Mutations in an antibody Fv directed at an SHSP domain-containing protein

A loop glutamate, held by both antibody chains at once, is the most distinctive residue of the site on this target, an SHSP domain-containing protein from Planctomycetota bacterium. Every structure described here, and every gain, loss or lack of change in binding, is a computed estimate and not a measurement.

Target sequence, possibly one domain of the protein: MHPLRRRTVVLVPIDFWERVNQLHREVNRLFDEALRAVRPALIFDTHIELIPPVDICVDEAFVTVVVALPGALPEDVDVALEGDDTLVVRGRIERPVWGRVVQQECRFGPFERHIRLPERVETANLSEAEMSEGLLVVRLRRKRL

Starting Fv: VH: EVQLVESGGGLVQPGGSLRLSCAASGFTFSDADIHWVRQAPGKGLEWVGLILVKYDYPIYDPKFQDRATISADNSKNTAYLQMNSLRAEDTAVYYCARSDDRGIAYWGQGTLVTVSS VL: DIQMTQSPSSLSASVGDRVTITCRASRDVSKYLNWYQQKPGKAPKVLIYYADKLEEGVPSRFSGSGSGTDYTLTISSLQPEDFATYYCLQSSGPRSTFGQGTKVEIK

The predicted pose of the binder on its target:
């Protein structure tokens, strides 16, 4: 049982909510600025090249790389290994035309990520790459000693 | 030379807990995969789980997930198995083992845990 | 989870016999299957890894074969020291699974 039920019978002045929202926006802006200063390649804005977010997971047999590519078509994504320690994901996400853009936070266009793996992997057979629900999932078998 | 030495076995009451140690030497412990495998008297081998020491990440057989904890201490080159809510069927020899590209290839001698009232 | 069914559960054989032990996986394990020998009071010892590769120091009378879901351990001419219990282990995915074992006894 969760999430929180609406028990919001709290009468607060309307300017209170405006102040809360203002603080929220300011905290988010400062946070975004800090992240850009430290890791600008990980922060997207409307004028920066598309850099897809990546998770790397491990289990007994696999290093699994998950790449968020919302809107990408499988035929537009290319996956390759450089050596046994770097996964290269490249392609393009096309933006459909829905009219004049008046606010843009979604990322579209060409992308290329060179993803350093946390350990060496077997270099045979990349057929274990799958795309579903806007995620590219690449399962790479661990090359233990 | 790879060595694994289990300790911490003995007699435990039902409902109690065990905490086993696996002291390791002869390989880089911080990059290792360390398994726990048990064998009840007269029965077969049963995989309990492992820890990916590099990532401090344990993986369990679902049978043990609710009551087992596998951990590692790099400063001591030692892996641990803790199990709670012990029952008579948990009586077994407990092995630690290391895997490499040949699978689980290096085994300790085992330590006996007896769960008896 | 992958289930491993090992057969037979036990067998009686004479020195010099050819012995065959099988393991069947509930899903394709892609040759990530090992065979182990265990004598009473001792830790298991790996005989075969990756379905068909002989571990160093293991006599050539031991061999492994198989692919997909079906795997076989063969002892071409059983010796007195081969009376033991044999286990398969799959390690093809996130978790490993043993077969239930096969006890090889003197007839």
């Amino acid at each position: 049982m969760h999430p929180l039920r609406r028990r919001t019978v709290v009468l607060v002045p309307i300017d209170f909510w405006e102040r809360v929202n203002q603080l929220h926006r300011e905290v988010n802006r400062l946070f975004d600025e800090a992240l850009r200063a430290v890791r600008p390649a990980l922060i997207f804005d409307t004028h920066i090249e598309l850099i897809p977010p990546v998770d790397i997971c491990v289990d007994e047999a696999f290093v699994t790389v998950v790449v968020a590519l919302p809107g990408a078509l499988p035929e537009d994504v290319d996956v390759a290994l450089e050596g046994d320690d770097t996964l290269v994901v490249r392609g393009r996400i096309e933006r459909p035309v829905w009219g004049r853009v008046v606010q843009q936070e979604c990322r579209f266009g060409p992308f290329e990520r060179h993803i350093r793996l946390p350990e060496r992997v077997e270099t045979a057979n990349l057929s274990e790459a799958e795309m579903s629900e806007g995620l590219l999932v690449v399962r790479l078998r661990r090359k233990r000693l | 030379e790879v060595q694994l030495v289990e300790s911490g076995g003995g007699l435990v009451q039902p409902g109690g807990s065990l905490r086993l140690s696996c002291a390791a030497s002869g390989f880089t412990f911080s990059d290792a995969d360390i398994h726990w495998v048990r064998q009840a008297p007269g029965k077969g081998l049963e995989w309990v789980g492992l820890i990916l020491v590099k990532y401090d990440y344990p993986i369990y057989d679902p049978k043990f997930q609710d009551r087992a904890t596998i951990s590692a201490d790099n400063s001591k080159n030692t892996a641990y198995l803790q199990m709670n809510s012990l029952r008579a069927e948990d009586t077994a020899v407990y092995y630690c083992a290391r895997s490499d590209d040949r699978g689980i290839a290096y085994w300790g001698q085992g330590t006996l845990v007896t769960v008896s009232s | 989870d992958i289930q491993m069914t090992q057969s037979p559960s036990s067998l009686s054989a004479s020195v010099g016999d050819r012995v065959t032990i099988t393991c069947r996986a509930s899903r394709d394990v892609s040759k990530y299957l090992n065979w182990y020998q265990q004598k009473p009071g001792k830790a298991p010892k790996v005989l075969i890894y990756y379905a068909d590769k002989l571990e160093e120091g293991v006599p050539s009378r031991f061999s492994g074969s198989g692919s997909g879901t079906d795997y076989t351990l063969t002892i071409s001419s059983l010796q007195p020291e081969d009376f033991a219990t044999y286990y398969c282990l799959q390690s093809s995915g996130p978790r490993s699974t043993f077969g239930q074992g096969t006890k090889v006894e003197i007839k």

Residues are numbered sequentially along each chain, not by an antibody scheme. The glutamate, target E60, lies against heavy-chain L50 and forms hydrogen bonds with light-chain S96. Nearby, heavy-chain CDR-H2 covers target V58, D59, P118 and E119. The site also has a basic side, where heavy-chain D33 forms salt bridges with target R142 and R144, and light-chain Y32 and S92 meet target R141. Each step is compared with the parent, meaning the best design so far.

Step 1. Swapping in heavy-chain L52Y and Y57T is predicted to leave the Fv a far weaker binder. Both positions are in CDR-H2, where the parent's L52 rests against target V58 and D59 and its Y57 only grazes V58. The variant cannot be placed reliably on the target, so its contacts are unknown. Tyrosine may be too bulky for the leucine's space, but the loss of the ring at position 57 could also contribute. The parent is retained.

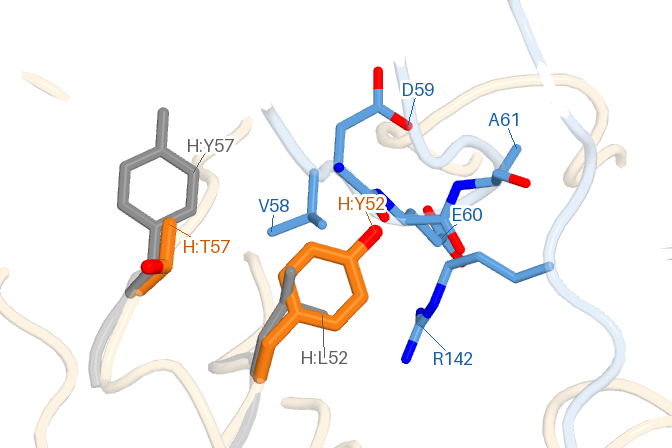
Heavy-chain L52Y and Y57T laid onto the parent's pose near target V58, D59, E60, A61 and R142, with old side chains in gray, new ones in orange and target residues in blue. Here and below, any dashes link polar atoms that lie close in one sampled model; the text follows the consensus of the predictions, so the two can differ.

Step 2. For heavy-chain L52V with D101Q, the prediction is that binding is sharply down. Valine is shorter than leucine and may not reach target V58 and D59. In CDR-H3, glutamine replaces an aspartate that skims target R144 and L145, removing a charge and lengthening the side chain. No dependable binding geometry emerges, and the two effects cannot be separated. Neither mutation is kept.

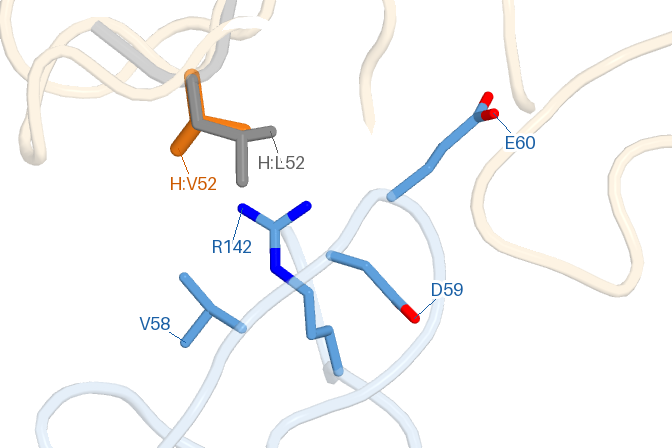
Heavy-chain L52V laid onto the parent's pose beside target V58, D59, E60 and R142.

Step 3. When heavy-chain L52I and D101N are introduced into the parent, predicted binding declines steeply. Both changes are conservative. Isoleucine has leucine's volume but branches closer to the backbone, and asparagine is a neutral near-match for the aspartate beside target R144 and L145. Even so, the model finds no convincing complex. If position 52 is responsible, the fit against target V58 and D59 depends on shape as well as hydrophobicity. The parent stands.

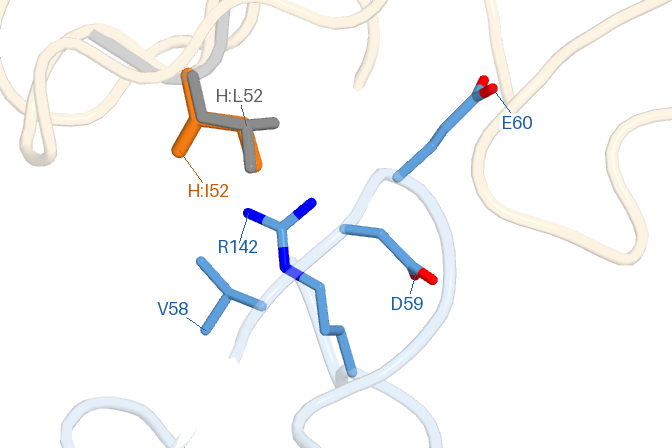
Heavy-chain L52I superposed on the parent's pose, with target V58, D59, E60 and R142.

Step 4. With heavy-chain L52F alone, modelled binding goes down by a large margin. The leucine's contact with target V58 and D59 gives way to an uncertain placement of the whole Fv. A change at position 52 is therefore sufficient for a large loss. Together with the tyrosine, valine and isoleucine variants, this suggests a closely fitted space that suits leucine better than rings or beta-branched side chains. L52 stays.

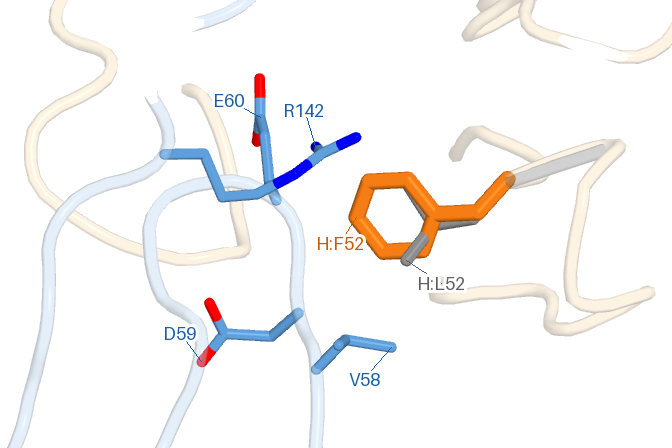
Heavy-chain L52F laid onto the parent's pose next to target V58, D59, E60 and R142.

Step 5. In this model, heavy-chain K54L with light-chain Y32W appears to leave the Fv much worse at binding. In the parent, K54 in CDR-H2 donates a hydrogen bond to the backbone of target P118, and Y32 in CDR-L1 lies against target R141. A leucine side chain cannot donate that bond, and tryptophan needs more room beside the arginine. Either could explain why the variant has no well-defined position on the target. Both are discarded.

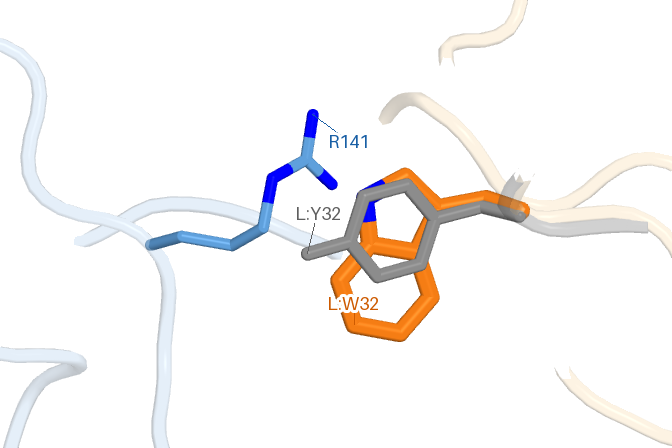
Light-chain Y32W overlaid on the parent's pose beside target R141.

Step 6. Swapping in heavy-chain Y57P and light-chain S92N is expected to make the Fv a much weaker binder. Y57 has only slight contact with target V58, but proline could distort the backbone of CDR-H2. Light-chain S92, in CDR-L3, bonds to target R141 through its backbone, an interaction that a larger side chain might disturb. The modelled complex is too uncertain to show which applies, and the parent is unchanged.

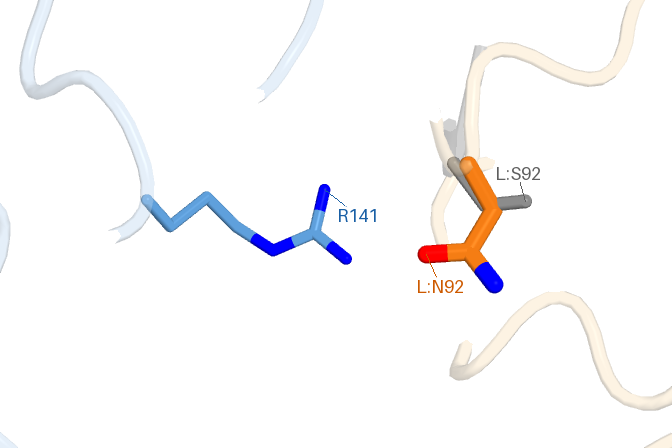
Light-chain S92N laid onto the parent's pose near target R141.

Step 7. For heavy-chain L50R with light-chain S91W, computed binding is far down. The parent's L50, in CDR-H2, presses against target E60, while S91, in CDR-L3, brushes target E60, A61 and R141. An arginine could in principle pair with E60, but it also brings positive charge toward target R142 and R144, and tryptophan adds considerable bulk. Crowding or repulsion may be why no trustworthy arrangement is found. The pair is dropped.

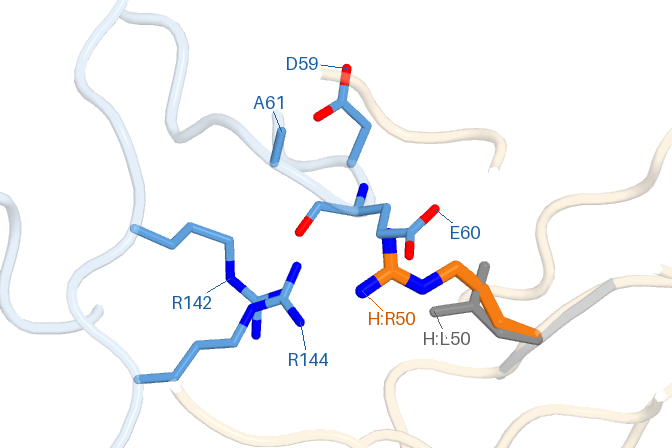
Heavy-chain L50R placed on the parent's pose among target D59, E60, A61, R142 and R144.

Step 8. When heavy-chain D101N and light-chain S91D are introduced into the parent, predicted binding improves. Both original residues make only marginal contact. Now heavy-chain N101 forms a backbone-to-backbone hydrogen bond with target R144, and light-chain D91 forms a salt bridge with the same arginine. A short acidic side chain at light-chain position 91 appears well placed to meet that charge, although neither mutation is tested alone. The presence of D101N here also points toward L52I as the likelier problem in step 3. This variant becomes the parent.

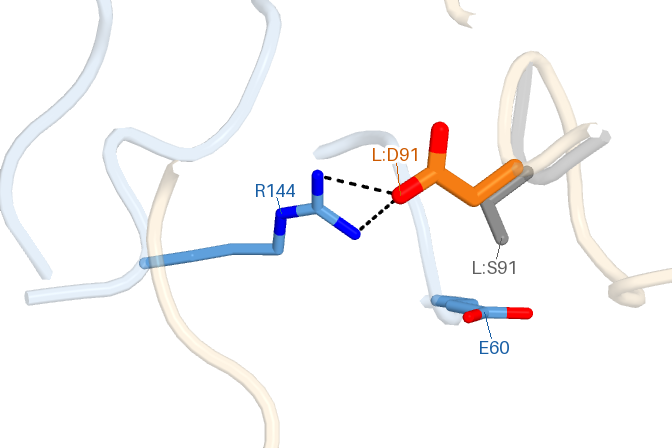
Light-chain S91D with target E60 and R144.

Step 9. With heavy-chain L52R and K54R, modelled binding falls heavily. The parent's L52 sits against target V58 and D59, and its K54 bonds to the backbone of target P118. Arginines might seem suited to the nearby target acids D59 and E119, yet the variant has no reliable placement. This fits the apparent need for leucine's shape at position 52 and leaves the separate effect of K54R unknown. The step 8 design remains the parent.

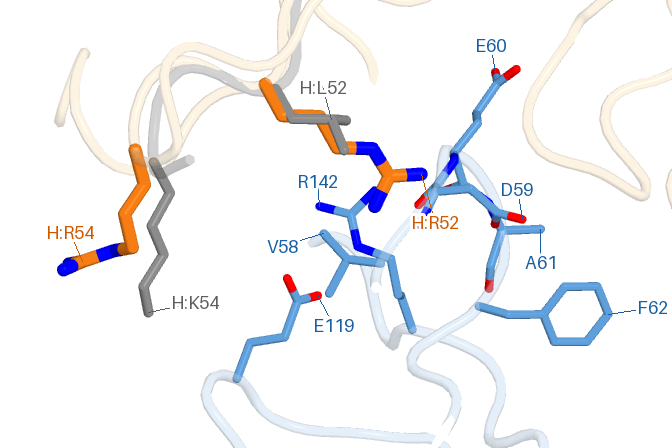
Heavy-chain L52R and K54R laid onto the parent's pose near target V58, D59, E60, A61, F62, E119 and R142.

Step 10. In this model, heavy-chain R98Y appears to leave the Fv worse at binding. In the parent, R98 at the base of CDR-H3 donates a hydrogen bond to the backbone of target L145, the last residue of the sequence shown. The tyrosine makes no persistent contact with the target. Arginine's long, flexible side chain probably reaches a backbone oxygen that the rigid ring cannot. R98 is retained.

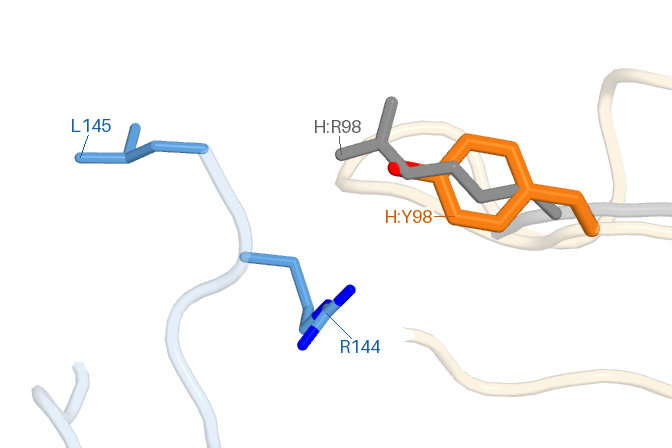
Heavy-chain R98Y beside target R144 and L145.

Step 11. Swapping in heavy-chain D100N and G103F is predicted to leave the Fv a far weaker binder. Both CDR-H3 residues lie at the fringe of the parent's interface, D100 by target R144 and L145, and G103 by R144. The variant yields no credible complex, which such light contacts do not explain. Losing a negative charge near the arginine may matter, as may forcing a ring into a glycine position. Neither mutation is carried forward.

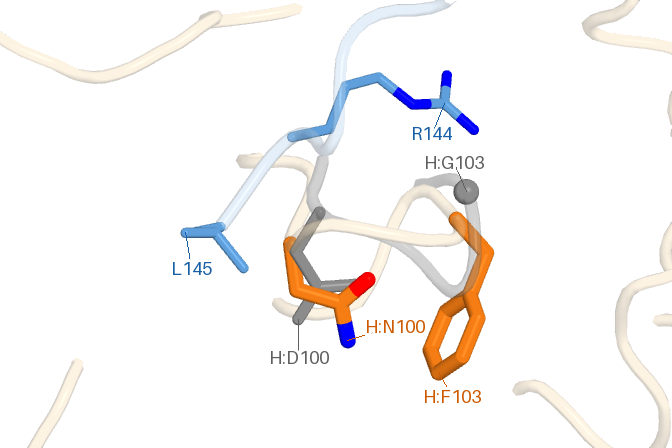
Heavy-chain D100N and G103F overlaid on the parent's pose, with target R144 and L145.

Step 12. For light-chain G93I, the prediction is that binding is up. The glycine, in CDR-L3, grazes target E60, A61 and F62, and the isoleucine makes no sustained contact at all, so direct contacts do not explain the gain. Elsewhere, heavy-chain I59 comes to rest against target E60, light-chain Y32 gains a hydrogen bond to target E122, and light-chain S92 adds one to target R141. Heavy-chain L52 loses contact with target V58, as does light-chain P94 with target D59. Isoleucine may restrict the loop and slightly reseat the Fv. G93I joins the parent.

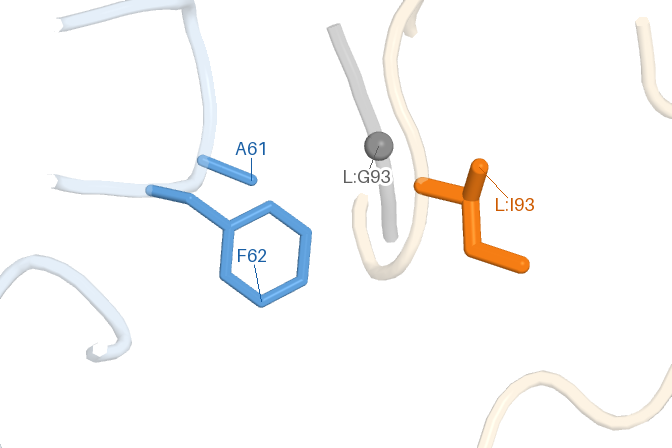
Light-chain G93I near target A61 and F62.

Step 13. When light-chain S92E is introduced into the parent, predicted binding declines. The backbone hydrogen bond to target R141 persists, the serine's side-chain hydrogen bond is replaced by a salt bridge, and light-chain Y32 gains a hydrogen bond to the same arginine. These contacts look favorable and do not account for the result. A long, charged side chain may carry a cost in strain or lost hydration here. The mutation is not kept.

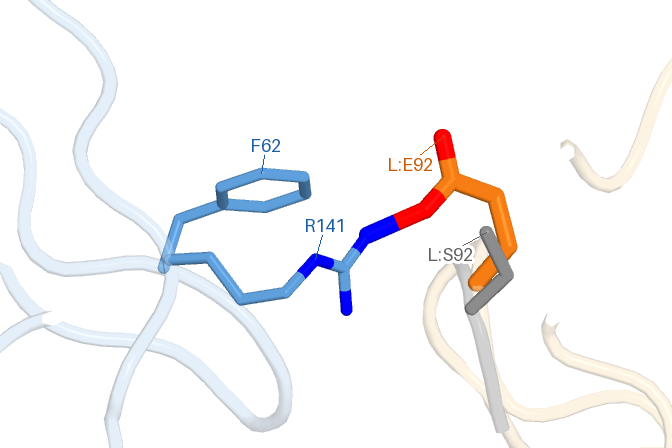
Light-chain S92E with target F62 and R141.

Step 14. With light-chain S30E and S92G, modelled binding goes up. S30, in CDR-L1, has no lasting target contact, whereas E30 forms a salt bridge with target R141. G92 gives up the serine's side-chain bond to R141 but keeps the backbone one. Light-chain P94 regains contact with target D59, and light-chain Y32 loses its bond to target E122. Comparison with step 13 suggests that R141 is better served by an acid at position 30 and a small residue at 92, though the two contributions are not isolated. Both mutations are adopted.

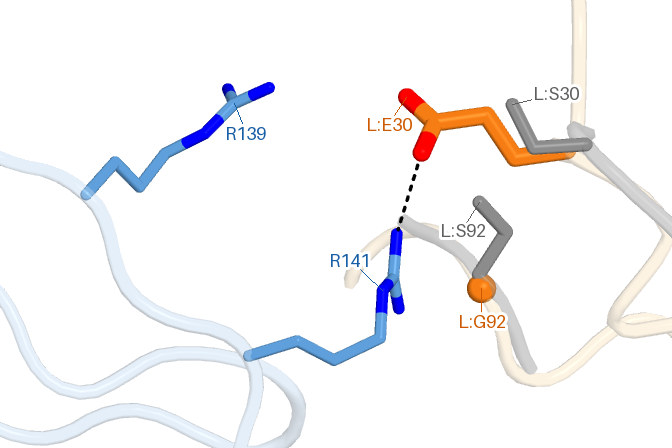
Light-chain S92G and S30E near target R139 and R141, with the old binder laid onto the new pose.

The step 14 design is the best overall and is predicted to bind far better than the starting Fv, with a confidently modelled interface. It carries heavy-chain D101N and light-chain S30E, S91D, S92G and G93I.

Final Fv: VH: EVQLVESGGGLVQPGGSLRLSCAASGFTFSDADIHWVRQAPGKGLEWVGLILVKYDYPIYDPKFQDRATISADNSKNTAYLQMNSLRAEDTAVYYCARSDNRGIAYWGQGTLVTVSS VL: DIQMTQSPSSLSASVGDRVTITCRASRDVEKYLNWYQQKPGKAPKVLIYYADKLEEGVPSRFSGSGSGTDYTLTISSLQPEDFATYYCLQDGIPRSTFGQGTKVEIK

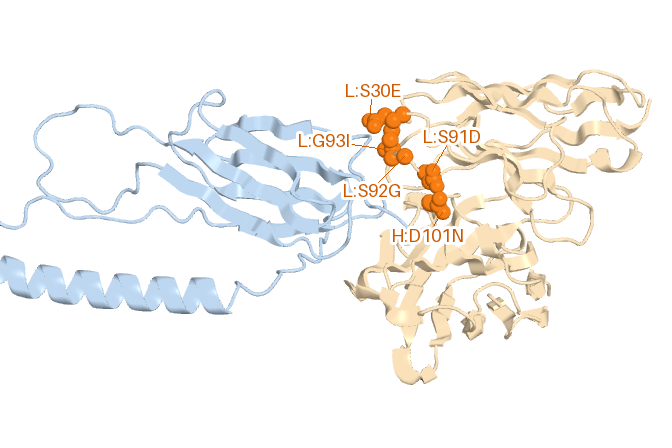
The whole final complex, with the target in pale blue, the binder in pale orange and the side chains that differ from the start as orange spheres.

On the target's basic side, the predictions favor well-placed acids: light-chain E30 for target R141, light-chain D91 for target R144 and heavy-chain D33 for target R142. Backbone hydrogen bonds from light-chain G92 and heavy-chain N101 support these pairs. Light-chain Y32 supplies a ring against R141, heavy-chain R98 reaches the backbone of target L145, and light-chain Y50 bonds to target N125.

Across target V58 to F62, the predictions favor compact nonpolar side chains, namely heavy-chain L50, L52 and I59 and light-chain P94, with light-chain S96 bonding to E60. Heavy-chain K54 and Y55 provide the hydrogen bonds at target P118 and E119, and isoleucine is preferred to glycine at light-chain position 93, apparently for an indirect reason.

The clearest things to avoid are replacing heavy-chain L52 or R98 and placing glutamate at light-chain position 92. Arginines aimed at the target's acidic loop and larger rings in CDR-L1, CDR-L3 or CDR-H3 are also disfavored, though that evidence comes mostly from paired mutations.